A mostly helical patch on a DUF2513 domain-containing protein from Escherichia coli poses a mixed chemical problem. Greasy side chains lie beside acids and amides, so a binder has to cover the former without stranding the latter away from water and hydrogen-bond partners. The binder here is a nanobody. All structures and binding outcomes below come from computation rather than experiment.

Target: MKIDLEIMKTIFNVLIDSPDVFIKNTELSDAVPDENALYFHFLLMLDNGFITGTDLLSTPESTGVHSGRDKVSFRCRYIRLSQRGLDFANALNQPKIMTRLKKICMDASMDILVSTGKSLMSNWIQEQLHL

Starting nanobody: EVQLVESGGGLVQAGGFLRLSCELRGSISSLYNMAWFRQAPGKEREFVAGMRSSTSYAEFVKGRFTISRDNAKSTVYLQMSSLKPEDTAIYFCARRVIYLPGYHAPFFGYWGRGTQVTVSS

Residues are numbered sequentially along each chain, not by an antibody scheme. Every edit is in the nanobody and is made on the reference, the best design so far, which at first is the starting sequence.

## Candidate 1: S56T

Q: The binder's S56, in CDR2, has no steady contact with the target. Is the S56T variant predicted to bind less well than the reference?

A: Yes, much weaker binding is predicted, and the edit is dropped. The variant has no reliable docked structure. Threonine adds only a methyl group, and the contacts do not explain so large an effect.

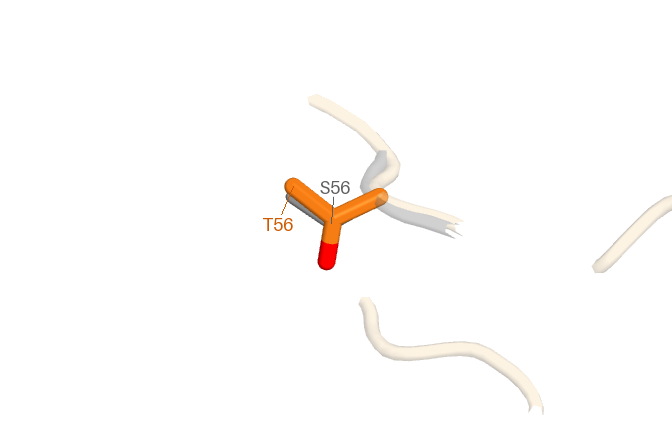
S56T laid onto the reference's pose, with the old side chain gray and the new one orange; target residues, blue in these close-ups, are too distant to appear. These views use one predicted model apiece and draw its polar contacts as dashes; some don't hold up in repeat predictions, and the text doesn't count them.

## Candidate 2: H104Y

Q: In CDR3, H104 rests against the target's L129. How does H104Y look for binding?

A: Unremarkable, with predicted binding about unchanged, so the reference stays. Tyrosine meets the same leucine, suggesting that either flat ring can cover it.

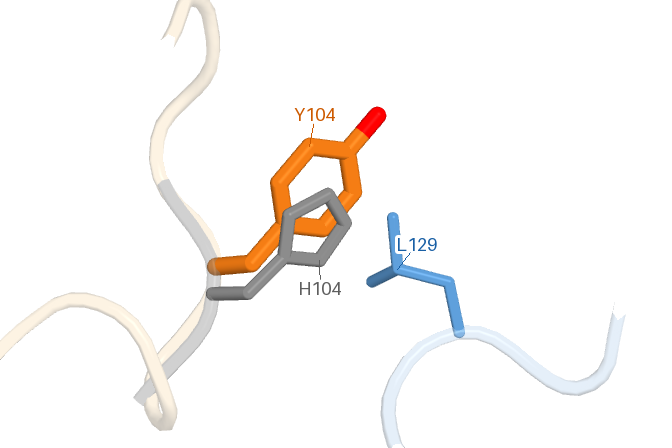
H104Y beside the target's L129.

## Candidate 3: Y99H

Q: Y99 in CDR3 lies against the target's I16 and L86, and its backbone hydrogen-bonds to N90. Relative to the reference, would Y99H be expected to raise or lower binding?

A: Raise it, most likely, and this becomes the reference. Histidine keeps all of those contacts. The smaller ring may fit more easily here, but the contacts reveal no clear cause.

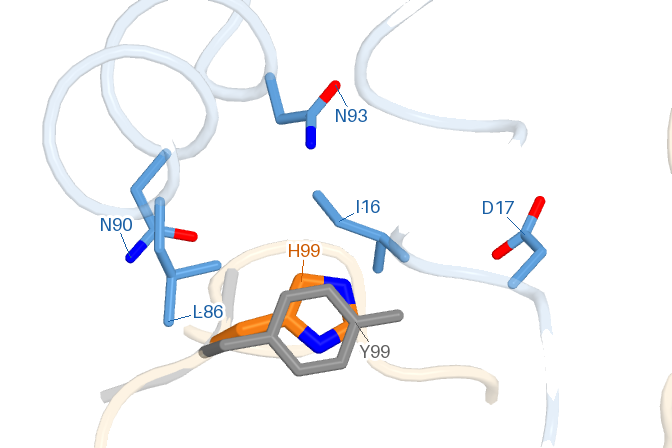
Y99H with the target's I16, D17, L86, N90 and N93.

## Candidate 4: H99Y/L100Y/H104G

Q: In CDR3, H99 touches the target's I16, L86 and N90, L100 touches I125, and H104 covers L129. How does H99Y/L100Y/H104G stack up against the reference on binding?

A: Far behind it in the prediction, with no trustworthy pose, so none of the edits is kept. Glycine removes the ring that covers L129 and may loosen the loop, though this candidate alone cannot single out one edit.

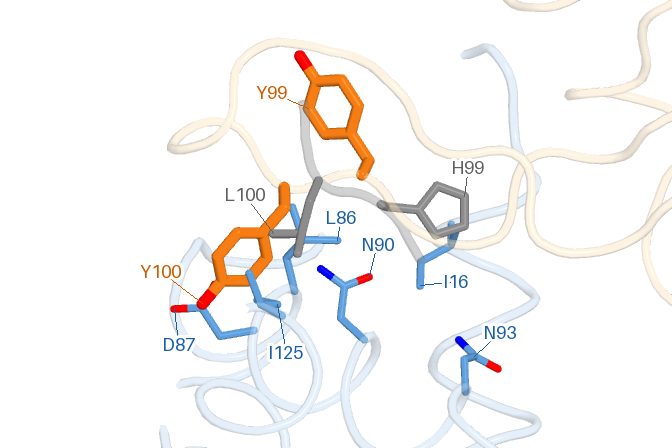
H99Y and L100Y among the target's I16, L86, D87, N90, N93 and I125.

## Candidate 5: I98H

Q: The binder's I98, in CDR3, nestles among the target's N90, N93, Q94, M121 and W124. Say what I98H does to the modelled interaction.

A: It loosens the interaction greatly and is discarded. No dependable complex emerges. A flat, polar ring is probably a poor substitute for a branched hydrocarbon against methionine and tryptophan.

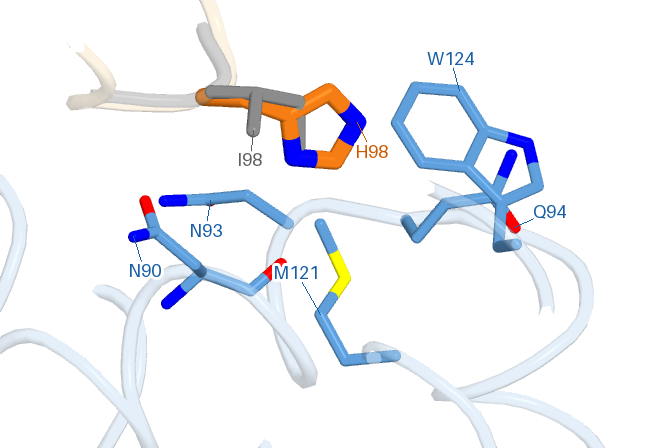
I98H amid the target's N90, N93, Q94, M121 and W124.

## Candidate 6: L100Y

Q: The binder's L100 touches only the target's I125. Would the L100Y variant be expected to bind less well than the reference?

A: No, comparable binding is expected, and the reference stands. Tyrosine retains I125, reaches N90 and M121, and hydrogen-bonds to the target's D87. Meanwhile the binder's H99 loses touch with L86, which may offset the gain.

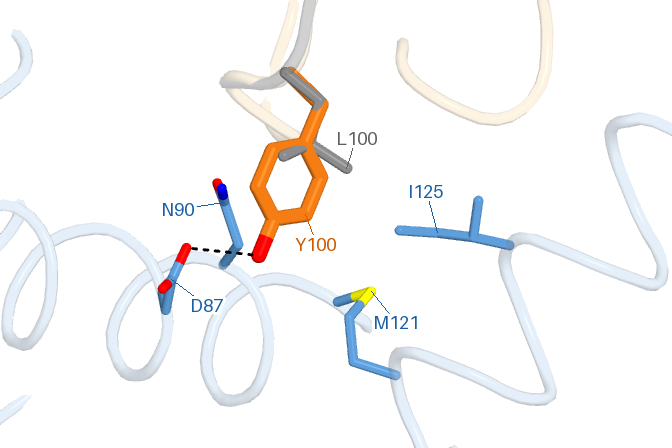
L100Y with the target's D87, N90, M121 and I125.

## Candidate 7: V97Q/L100Y/H104Y

Q: The backbone of V97, in CDR3, hydrogen-bonds to the target's N93, while L100 meets I125 and H104 meets L129. How does V97Q/L100Y/H104Y look for binding?

A: Much like the reference in predicted binding, so it is not adopted. Q97 lies against N93 and hydrogen-bonds to that residue's backbone. Y100 bonds to D87 and contacts N90, M121 and I125, and Y104 covers L129. The binder's H99 again gives up L86, so gains and losses may cancel.

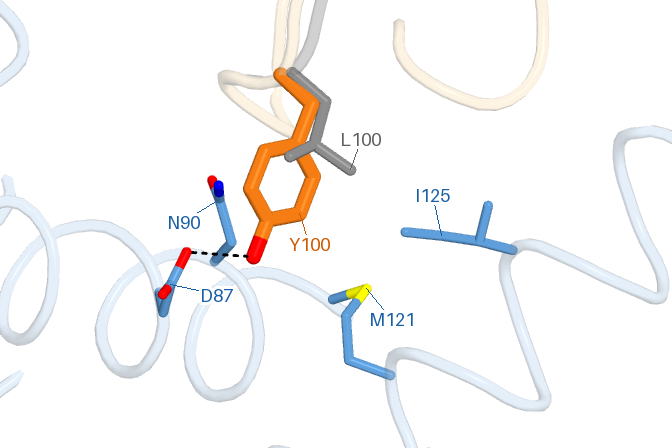
L100Y, one of this candidate's edits, near the target's D87, N90, M121 and I125.

## Candidate 8: V97Q/L100V/P106M

Q: V97 and L100 engage the target's N93 and I125, and P106 in CDR3 sits against W124 and Q128. Would V97Q/L100V/P106M be expected to raise or lower binding?

A: Lower it sharply, most likely, and the set is dropped. Its placement on the target is uncertain. V97Q was tolerated in candidate 7, so suspicion falls on the shorter reach of valine at 100 or the loss of proline's rigidity, without separating them.

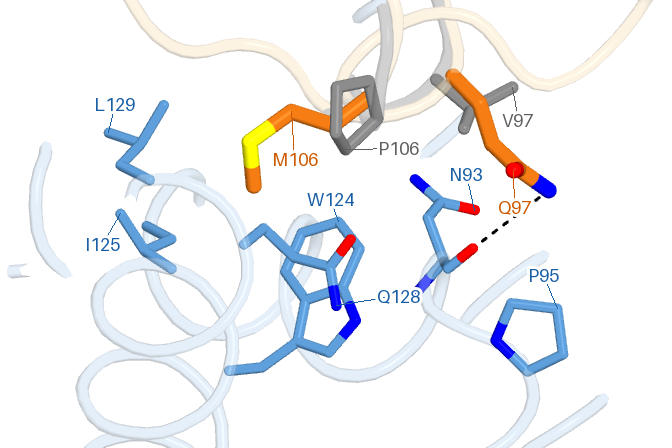
P106M and V97Q with the target's N93, P95, W124, I125, Q128 and L129.

## Candidate 9: S30E/I98F/F107I

Q: S30 in CDR1 hydrogen-bonds to the backbone of the target's D17. In CDR3, I98 sits among N90, N93, Q94, M121 and W124, and F107 also touches W124. How does S30E/I98F/F107I stack up against the reference?

A: Far behind it on computed binding, with no credible docking, so the reference is unchanged. Glutamate could repel D17, phenylalanine could crowd the space at 98, and isoleucine could cover W124 less well. Any of these might be responsible.

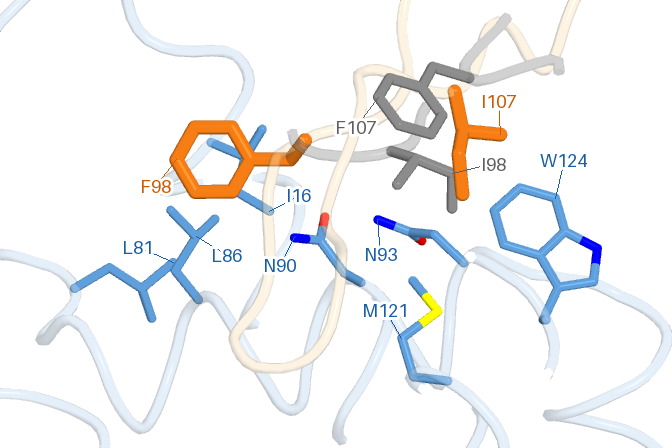
I98F and F107I laid onto the reference's pose, near target residues including N90, N93, M121 and W124.

## Candidate 10: F107L

Q: The binder's F107 leans on the target's W124. Say what F107L does to the modelled interaction.

A: Nothing notable; the interaction holds, and the reference keeps F107. Leucine contacts both W124 and L129, and the binder's P106 now reaches L129 too. A nonpolar side chain seems to suffice here without being aromatic.

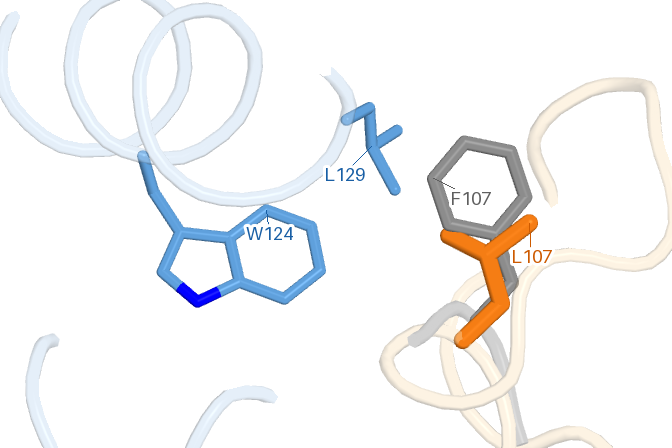
F107L beside the target's W124 and L129.

## Candidate 11: H99Y/L100Y/H104Y

Q: H99 contacts the target's I16, L86 and N90, L100 contacts I125, and H104 contacts L129. Is the H99Y/L100Y/H104Y variant predicted to bind less well than the reference?

A: No; better binding is predicted, and all three edits enter the reference. Y99 keeps I16 and the backbone bond to N90, leaves L86, and hydrogen-bonds to D17. Y100 bonds to D87 while touching N90, M121 and I125, and Y104 covers L129. Elsewhere, the binder's N33 bonds to the backbone of D17, and its R52 to the backbones of I16 and S18.

The two tyrosines at 99 and 100 plausibly suit the site by pairing rings with greasy surface and hydroxyls with acids, but the gain belongs to the combination. Candidate 4 differs only in having glycine at 104, so in this setting the predictions strongly favor tyrosine over glycine there.

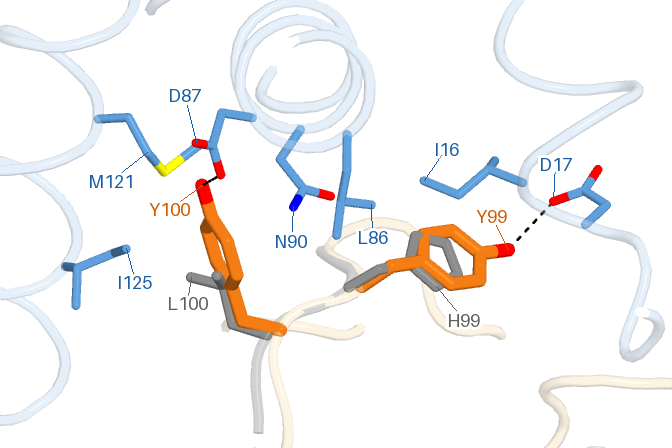
H99Y and L100Y with the target's I16, D17, L86, D87, N90, M121 and I125.

## Candidate 12: V97Q

Q: The binder's V97 hydrogen-bonds through its backbone to the target's N93. How does V97Q look for binding?

A: Promising: predicted binding improves, and the edit is carried forward. Q97 rests against N93 without that backbone bond. Around the target's D17, the binder's S30 and N33 gain hydrogen bonds and Y99 gains packing, so the benefit may come from a small resettling of the interface.

Candidate 7 differs only in having histidine at 99. Tyrosine is therefore favored there alongside these neighbors, although histidine was favored in the starting design.

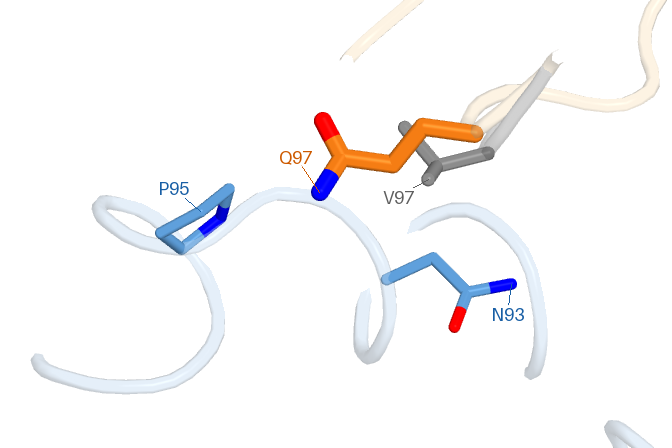
V97Q next to the target's N93 and P95.

## Candidate 13: Y99Q

Q: Y99 now lies against the target's I16 and D17, hydrogen-bonds to D17, and bonds through its backbone to N90. Would Y99Q be expected to raise or lower binding?

A: Lower it greatly, most likely, so tyrosine stays. No convincing bound arrangement is found. Glutamine can donate hydrogen bonds, but it lacks the rigid ring that both tyrosine and histidine probably use to cover I16.

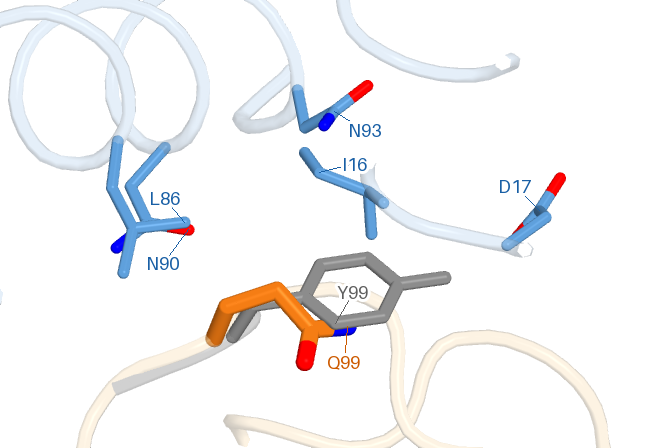
Y99Q with the target's I16, D17, L86, N90 and N93.

## Candidate 14: Y99L

Q: With Y99 still engaging the target's I16, D17 and N90, how does Y99L stack up against the reference?

A: Far behind it in predicted binding, and it is set aside. The modelling cannot settle on a complex. Leucine is greasy but has neither a flat face nor a polar group. Taken with glutamine, this suggests that the position prefers a ring that can also hydrogen-bond.

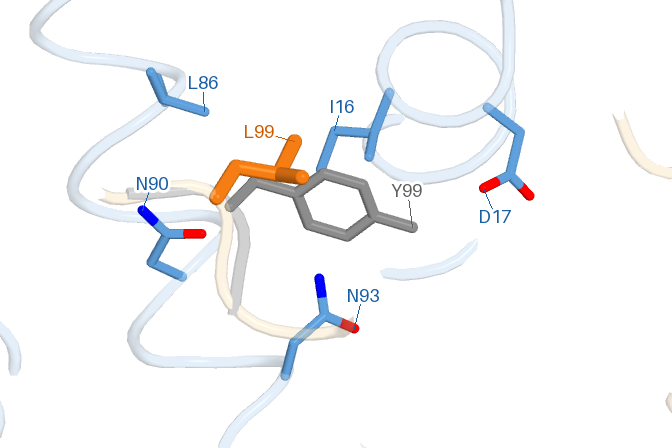
Y99L with the target's I16, D17, L86, N90 and N93.

## Candidate 15: Y100D

Q: The binder's Y100 hydrogen-bonds to the target's D87 and lies across N90, M121 and I125. Say what Y100D does to the modelled interaction.

A: It loosens the interaction severely and is not kept. The binding mode becomes uncertain. Aspartate probably brings negative charge near D87 while giving up the nonpolar cover that leucine and tyrosine both provide for I125.

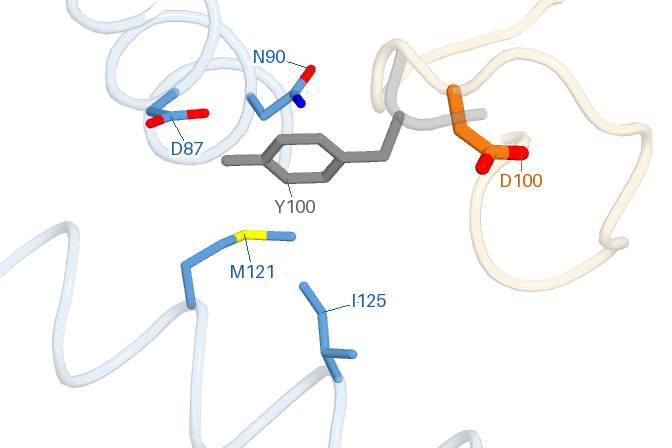
Y100D near the target's D87, N90, M121 and I125.

## Candidate 16: S53Q/R95P/Y99F

Q: S53 in CDR2 touches the target's P19, R95 in CDR3 forms a salt bridge with D17, and Y99 engages I16, D17 and N90. Would the S53Q/R95P/Y99F variant be expected to bind less well than the reference?

A: Yes, far weaker binding is expected, with no reliable pose, and the reference remains. The edits remove two partners of D17, the arginine's charge and the tyrosine's hydroxyl. Proline may also distort the base of CDR3, and glutamine may crowd P19. Their separate effects are unknown.

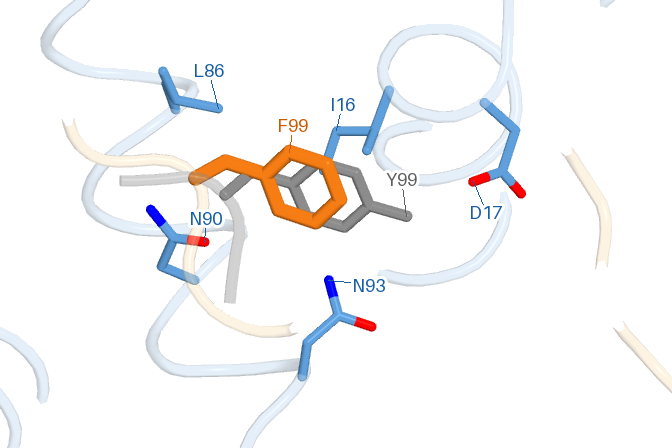
Y99F, one of this candidate's edits, with the target's I16, D17, L86, N90 and N93.

## The resulting design

The best design overall is candidate 12, which differs from the start by V97Q/L100Y/H104Y. It is predicted to bind far better than the starting nanobody, and its interface is modelled with confidence.

Final nanobody: EVQLVESGGGLVQAGGFLRLSCELRGSISSLYNMAWFRQAPGKEREFVAGMRSSTSYAEFVKGRFTISRDNAKSTVYLQMSSLKPEDTAIYFCARRQIYYPGYYAPFFGYWGRGTQVTVSS

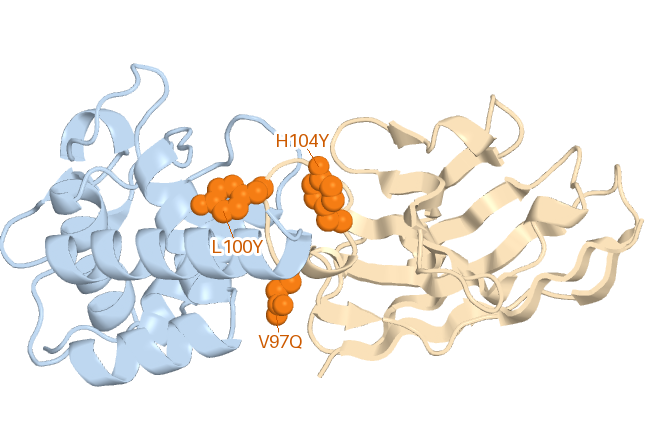
The whole final complex, with the target pale blue, the binder pale orange and the side chains that differ from the start as orange spheres.

## What the target wants

The predictions favor a polar network around the target's D17, formed by a salt bridge from the binder's R95 and hydrogen bonds from S30, N33 and Y99. Nearby, the binder's R52 bonds to the backbones of I16 and S18 and joins Y32 and S53 against P19.

CDR3 carries the rest. The favored choices are glutamine at 97 against the target's N93, isoleucine at 98 against W124, and a polar aromatic at 99 over I16. Tyrosine at 100 spans D87, M121 and I125, and does best together with tyrosine at 99 and 104. A ring at 104 covers L129, while P106 and either phenylalanine or leucine at 107 cover W124.

The predictions disfavor histidine at 98, glutamine or leucine at 99, aspartate at 100, glycine at 104 and, for no evident reason, threonine at 56. Removing R95 or P106, or placing an acid at 30, is suspect only from combined edits. Extra contacts alone do not ensure a predicted gain, and an edit that is neutral in one setting can help in another.